Biochemist: The site on this STAS/SEC14 domain-containing protein mixes greasy and charged side chains along its helices. How does a nanobody cover the first kind without stranding the second away from water?

The target is: MSYSIEIDHVRKIVIHRHKGNIQRSELGDFWRELLAIKEFTERKYNLLTDYRKAKFSFSDEELEPVDTFLKSIKHIIDGKRNAVIVNDPDNYALTLLVGKESAKQVNFHVNLFSTEKAAFDYLM

The starting nanobody is: QVQLVESGGALVQPGGSLRLSCAASGFTIKNIYLRWYRQAPGKEREWVAGMLDVFDITSYEDSVKGRFTISRDDARNTVYLQMNSLKPEDTAVYYCNVIFEGDYWGQGTQVTVSS

Predicted starting complex, target first:
Amino acid sequence: MSYSIEIDHVRKIVIHRHKGNIQRSELGDFWRELLAIKEFTERKYNLLTDYRKAKFSFSDEELEPVDTFLKSIKHIIDGKRNAVIVNDPDNYALTLLVGKESAKQVNFHVNLFSTEKAAFDYLM
Amino acid sequence: QVQLVESGGALVQPGGSLRLSCAASGFTIKNIYLRWYRQAPGKEREWVAGMLDVFDITSYEDSVKGRFTISRDDARNTVYLQMNSLKPEDTAVYYCNVIFEGDYWGQGTQVTVSS
Repeated sequence: MSYSIEIDHVRKIVIHRHKGNIQRSELGDFWRELLAIKEFTERKYNLLTDYRKAKFSFSDEELEPVDTFLKSIKHIIDGKRNAVIVNDPDNYALTLLVGKESAKQVNFHVNLFSTEKAAFDYLM
Repeated sequence: QVQLVESGGALVQPGGSLRLSCAASGFTIKNIYLRWYRQAPGKEREWVAGMLDVFDITSYEDSVKGRFTISRDDARNTVYLQMNSLKPEDTAVYYCNVIFEGDYWGQGTQVTVSS
């Protein structure tokens, strides 16, 4: 398992950290698990995603079907935030790979940060 | 409007096979999260299998891994559960479930594994 999920009940966030290459299937496994967490699906918990030790093993072109998926779960993610921690938050390619524009269309707020503190400040 | 109709449940002997179908209408099943659940008498409904093809995954509860296979036919807008090597403990009502702008369930189909 190259990722972990932790629930921070004080800050009301779900913390996702990934090490190593990110396969499309591992993104799917994460979403499957996240959609089973009532804190996220039924309560107003936000998402922190730590990719500082991860590398993507797929292209942004392989993400087109993700738009349909995100629209299908809009009732869950509408108004929520995902703070994504990466080493180079200004990298345009990373914004595509984390689905920032697709998320915007369903009012799911994805932003990139280089530090944990900045990411937590965004989620508060 | 979203509808899910399961079929294919039957009485079978241990070691037998069944293929369940879930016909969907009112939406397209491609690229959304498709799940099978089951509920044995007196027990809570439990997850059995899931498919999220946008990420190329299928996943299974441990007791059914290697015996059950979830699949879909996009042309027929139908989800399947192939169940092989059936055991008495697989006896349950099986439900198809989707998350598509809501949480939708079929009416269920009864599977009974008995000698």

Structural biologist: We can compare variants with their parent, the best design so far. All structures and outcomes here are computed, not measured. Numbering runs sequentially along each chain, with no antibody scheme.

Biochemist: In the nanobody's CDR2, Leu52 touches target Phe69, Ile57 touches target Ser25 and Gly28, and Thr58 has no steady partner. Do Leu52 to Ile, Ile57 to Ser and Thr58 to Ile make it stickier?

Structural biologist: Yes, much stickier in the prediction, so this becomes the parent. Ile52 keeps Phe69, Ile58 stays unengaged, and Ser57 touches Gly28 while hydrogen-bonding to target Asp29. A small hydroxyl plausibly suits that acidic spot, though no replacement is isolated.

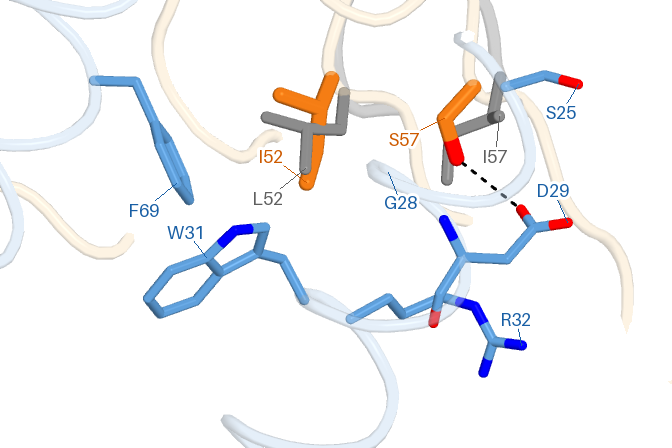
Ile57 to Ser and Leu52 to Ile near target Asp29 and Phe69, with old side chains gray, new ones orange and target residues blue. These views use one predicted model apiece and draw its polar contacts as dashes; the description keeps to bonds found in a majority of the models.

Biochemist: Ser57 now holds Asp29, and binder Glu101 pairs backbones with target Ser72. Do Ser57 to Tyr and Glu101 to Gly impair binding?

Structural biologist: Yes, predicted binding suffers badly. Yet Tyr57 hydrogen-bonds to target Asp29 and Arg32, and Gly101 keeps the backbone bond, so the contacts don't explain it.

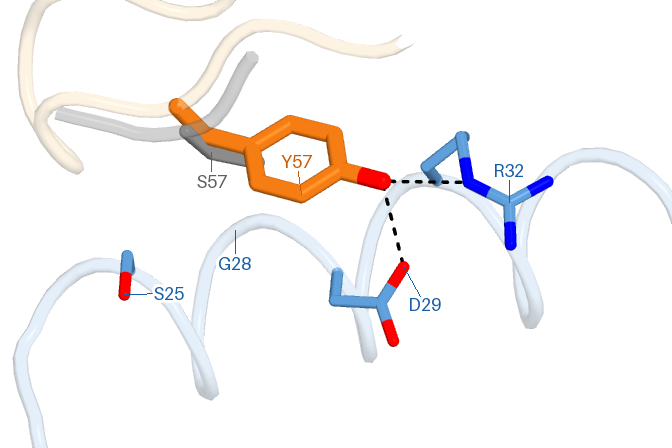
Ser57 to Tyr beside target Asp29 and Arg32.

Biochemist: Binder Ile32 rests against target Ser72, and Ser59 hydrogen-bonds to target Arg32. With Ile32 to His and Ser59 to Thr, would it hold more firmly?

Structural biologist: No, less firmly, as modelled. Thr59 keeps the bond, but His32 only grazes the target, so lost packing may contribute.

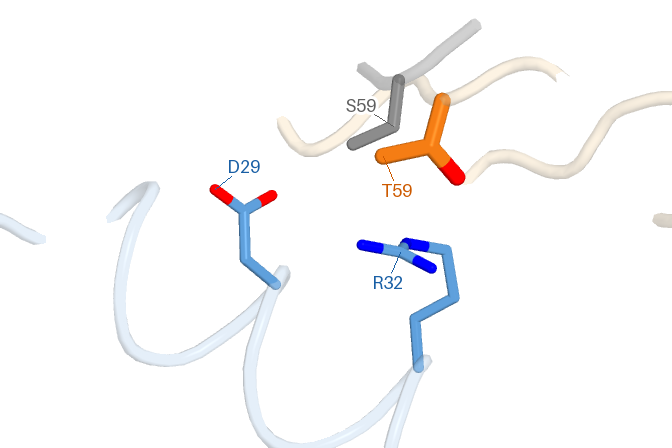
Ser59 to Thr near target Asp29 and Arg32.

Biochemist: Ile52 contacts target Phe69, and Gly102's backbone bonds to target His75. Do Ile52 to Val and Gly102 to Ala enhance binding?

Structural biologist: No, they reduce predicted binding. Val52 still reaches Phe69, and binder Glu101 takes over the His75 bond, but binder Tyr33 loses target Leu35, suggesting a looser fit.

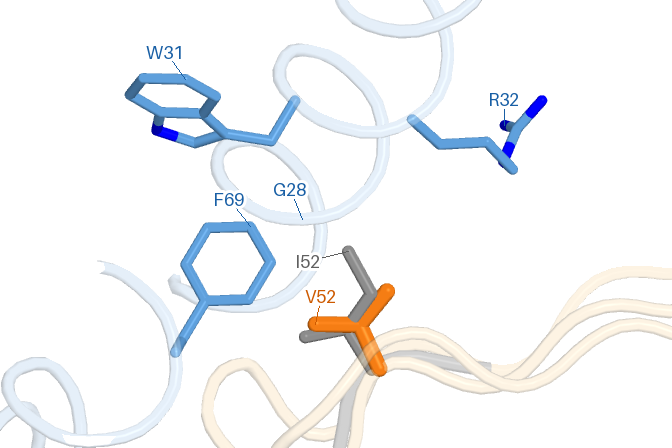
Ile52 to Val near target Trp31 and Phe69.

Biochemist: Binder Phe55 nestles among target Leu27, Trp31, Leu63, Val66 and Phe69. Assume Phe55 to Glu, with Ile52 to Lys by Phe69 and Ser57 to Tyr by Asp29. Is binding predicted to drop?

Structural biologist: Yes, sharply, and no reliable binding arrangement emerges. Burying charges against that hydrophobic patch is probably costly.

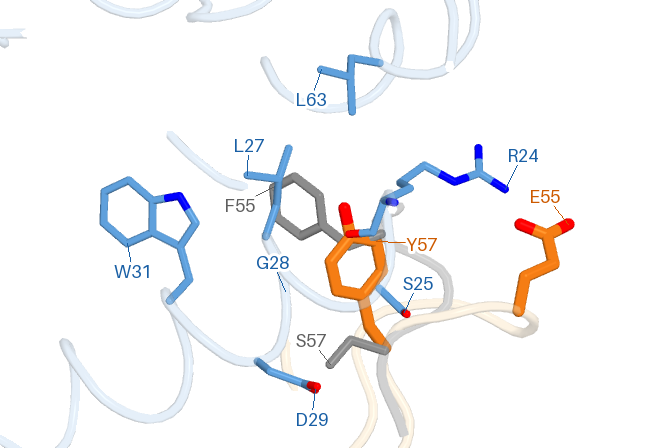
Ser57 to Tyr and Phe55 to Glu, laid onto the parent's pose near target Trp31 and Asp29.

Biochemist: How does Phe55 to Ala in that patch, with Gly102 to Asp by target His75, fare against the parent?

Structural biologist: It is predicted to fare far worse, with its placement uncertain. Alanine presumably leaves the ring's space unfilled, though Asp102 may also hurt.

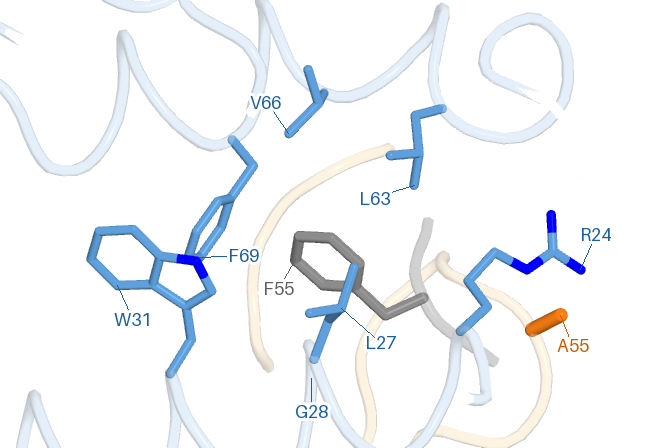
Phe55 to Ala, overlaid on the parent's pose among target Trp31, Val66 and Phe69.

Biochemist: Ser57 and Ser59 bond to target Asp29 and Arg32, respectively. Do Ser57 to Pro and Ser59 to Asp make the nanobody stickier?

Structural biologist: No, far less sticky by prediction, with no dependable pose. Proline cannot donate hydrogen bonds, and Asp29 may repel the new aspartate.

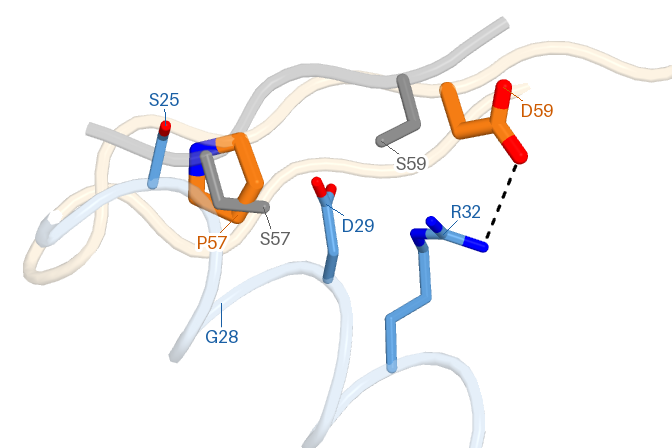
Ser57 to Pro and Ser59 to Asp near target Asp29 and Arg32.

Biochemist: Binder Asp56 forms a salt bridge with target Arg24, while Ile32 and Ile52 touch target Ser72 and Phe69. Do Ile32 to Tyr, Ile52 to Ser and Asp56 to Thr impair binding?

Structural biologist: Yes, computed binding is severely impaired, and the geometry is unresolved. Giving up both a charge pair and hydrophobic packing could explain that.

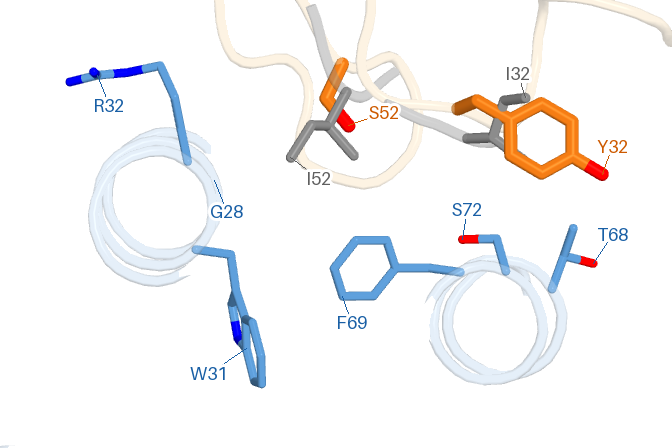
Ile32 to Tyr and Ile52 to Ser near target Phe69 and Ser72.

Biochemist: Phe55 also pairs backbones with target Ser25; Ile32 touches target Ser72, which binder Phe100 only brushes. Would Ile32 to His, Phe55 to Leu and Phe100 to Tyr give a firmer hold?

Structural biologist: No, a weaker one is expected. His32 and Tyr100 make similar contacts, but Leu55 misses target Leu27 and Trp31, and the backbone bonds to Ser25 and Ser72 disappear. Leucine probably fills the pocket less completely.

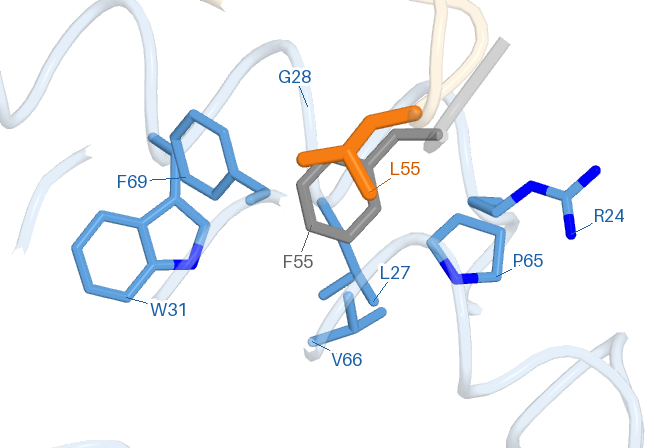
Phe55 to Leu among target Leu27, Trp31 and Phe69.

Biochemist: Back at the serines facing target Asp29 and Arg32, do Ser57 to Asp and Ser59 to Ile, plus Phe100 to Tyr by target Ser72, enhance binding?

Structural biologist: No, they greatly reduce predicted binding, leaving no trustworthy contacts. An acid beside Asp29 and bulk beside Arg32 are both suspects.

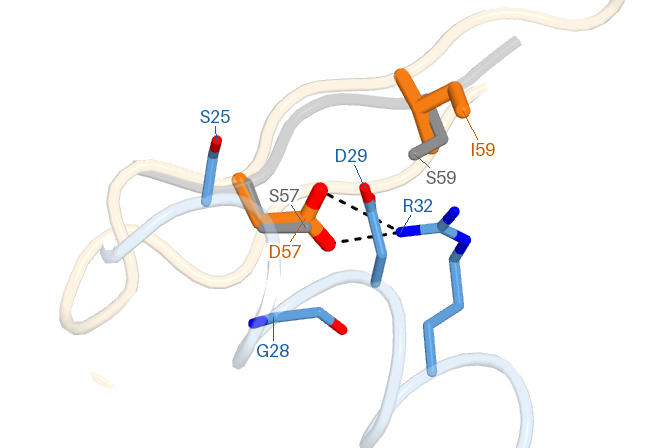
Ser57 to Asp and Ser59 to Ile beside target Asp29 and Arg32.

Biochemist: Binder Ile99 skims target Ile73 and Ile76, Glu101 bonds to target Ser72, and Phe55 fills its pocket. Given Phe55 to Arg, Ile99 to Leu and Glu101 to Ser, is binding predicted to drop?

Structural biologist: Yes, steeply, and the nanobody cannot be placed with confidence. Arginine's charge probably suits that greasy pocket poorly.

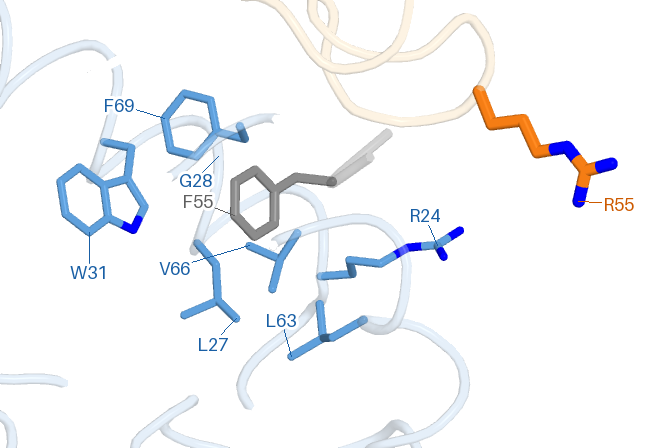
Phe55 to Arg, laid onto the parent's pose among target Trp31, Val66 and Phe69.

Biochemist: Binder Val54 lies against target Pro65 and Val66. How does Val54 to Arg fare, with Ile52 to Leu by target Phe69 and Ser57 to Glu by target Asp29?

Structural biologist: Far worse in the model, without a settled pose. Arginine may crowd a nonpolar surface while glutamate repels Asp29.

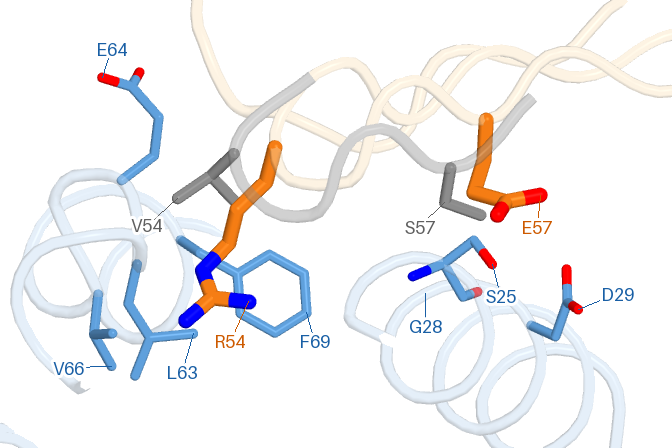
Val54 to Arg and Ser57 to Glu near target Val66 and Asp29.

Biochemist: Do Ile32 to Pro, at the contact with target Ser72, and Ser59 to Tyr, at the bond to target Arg32, make it stickier?

Structural biologist: No, it is predicted to be much less sticky, and its position is unclear. Proline may distort CDR1, and tyrosine may crowd Arg32.

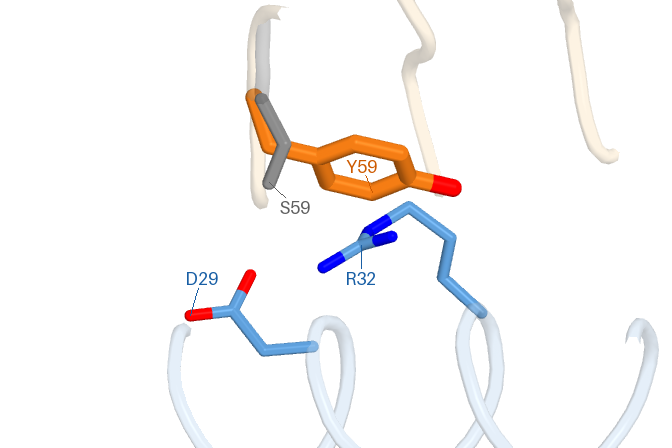
Ser59 to Tyr, overlaid on the parent's pose beside target Asp29 and Arg32.

Biochemist: Binder Tyr33 leans on target Arg32 and Leu35, and Phe55 occupies the pocket. Do Tyr33 to Trp and Phe55 to Trp impair binding?

Structural biologist: Yes, modelled binding is heavily impaired. Both tryptophans keep nearly all the old contacts, which leaves the loss unexplained; the larger rings may fit awkwardly.

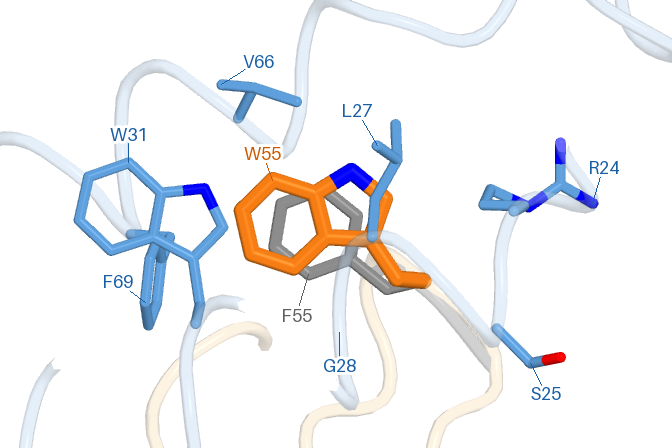
Phe55 to Trp among target Leu27, Trp31 and Phe69.

Biochemist: Binder Ile32, Tyr33 and Gly102 meet target Ser72, Arg32 and His75, respectively. With Ile32 to Trp, Tyr33 to Phe and Gly102 to Tyr, would it hold more firmly?

Structural biologist: No, far less firmly by prediction, and no convincing complex emerges. The two added rings may be hard to accommodate.

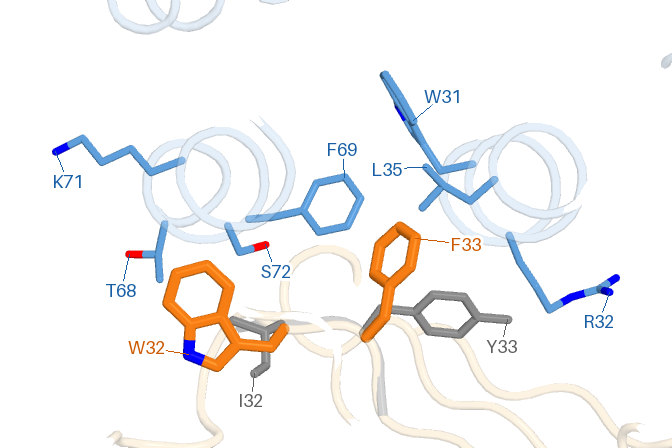
Tyr33 to Phe and Ile32 to Trp, laid onto the parent's pose near target Arg32, Leu35 and Ser72.

Biochemist: Ile52 touches target Phe69, and Ser59 bonds to target Arg32. Do Ile52 to Leu and Ser59 to Gly enhance binding?

Structural biologist: Yes, they greatly enhance predicted binding, and both are kept. Leu52 touches Arg32 as well as Phe69, while Gly59 barely reaches Arg32. Binder Val54 gains target Phe69, and Ile99 gains target Leu35. Removing the serine side chain may let Arg32 settle differently, but the replacements' effects cannot be separated.

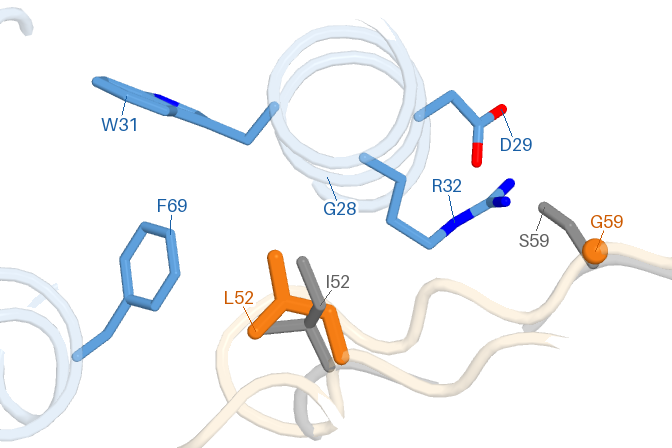
Ile52 to Leu and Ser59 to Gly near target Arg32 and Phe69.

Biochemist: Which design comes out best overall?

Structural biologist: That one, predicted to bind far better than the start, with a confidently modelled interface. It carries Ile57 to Ser, Thr58 to Ile and Ser59 to Gly, with Leu52 restored.

Its sequence is: QVQLVESGGALVQPGGSLRLSCAASGFTIKNIYLRWYRQAPGKEREWVAGMLDVFDSIGYEDSVKGRFTISRDDARNTVYLQMNSLKPEDTAVYYCNVIFEGDYWGQGTQVTVSS

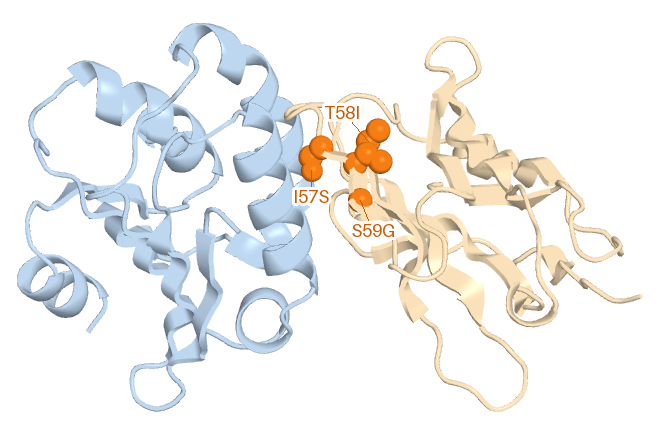
The final complex, with the target pale blue, the binder pale orange and side chains differing from the start as orange spheres.

Biochemist: So what does this target want from a binder?

Structural biologist: The predictions favor a hydrophobic core in CDR2: Phe55 against target Leu27, Trp31, Val66 and Phe69, flanked by aliphatic Leu52 and Val54. Around it, they favor acidic Asp56 pairing with target Arg24, small polar Ser57 bonding to target Asp29 and Arg32, and glycine at binder position 59. Binder Tyr33 and Ile99 cover target Leu35, while the backbones of Glu101 and Gly102 engage target Ser72 and His75.

Because replacements come in groups, individual preferences remain inferences. Still, the predictions argue against charges in the core, a larger or smaller residue in place of Phe55, acids facing target Asp29, and extra bulk at binder positions 32, 57, 59 and 102.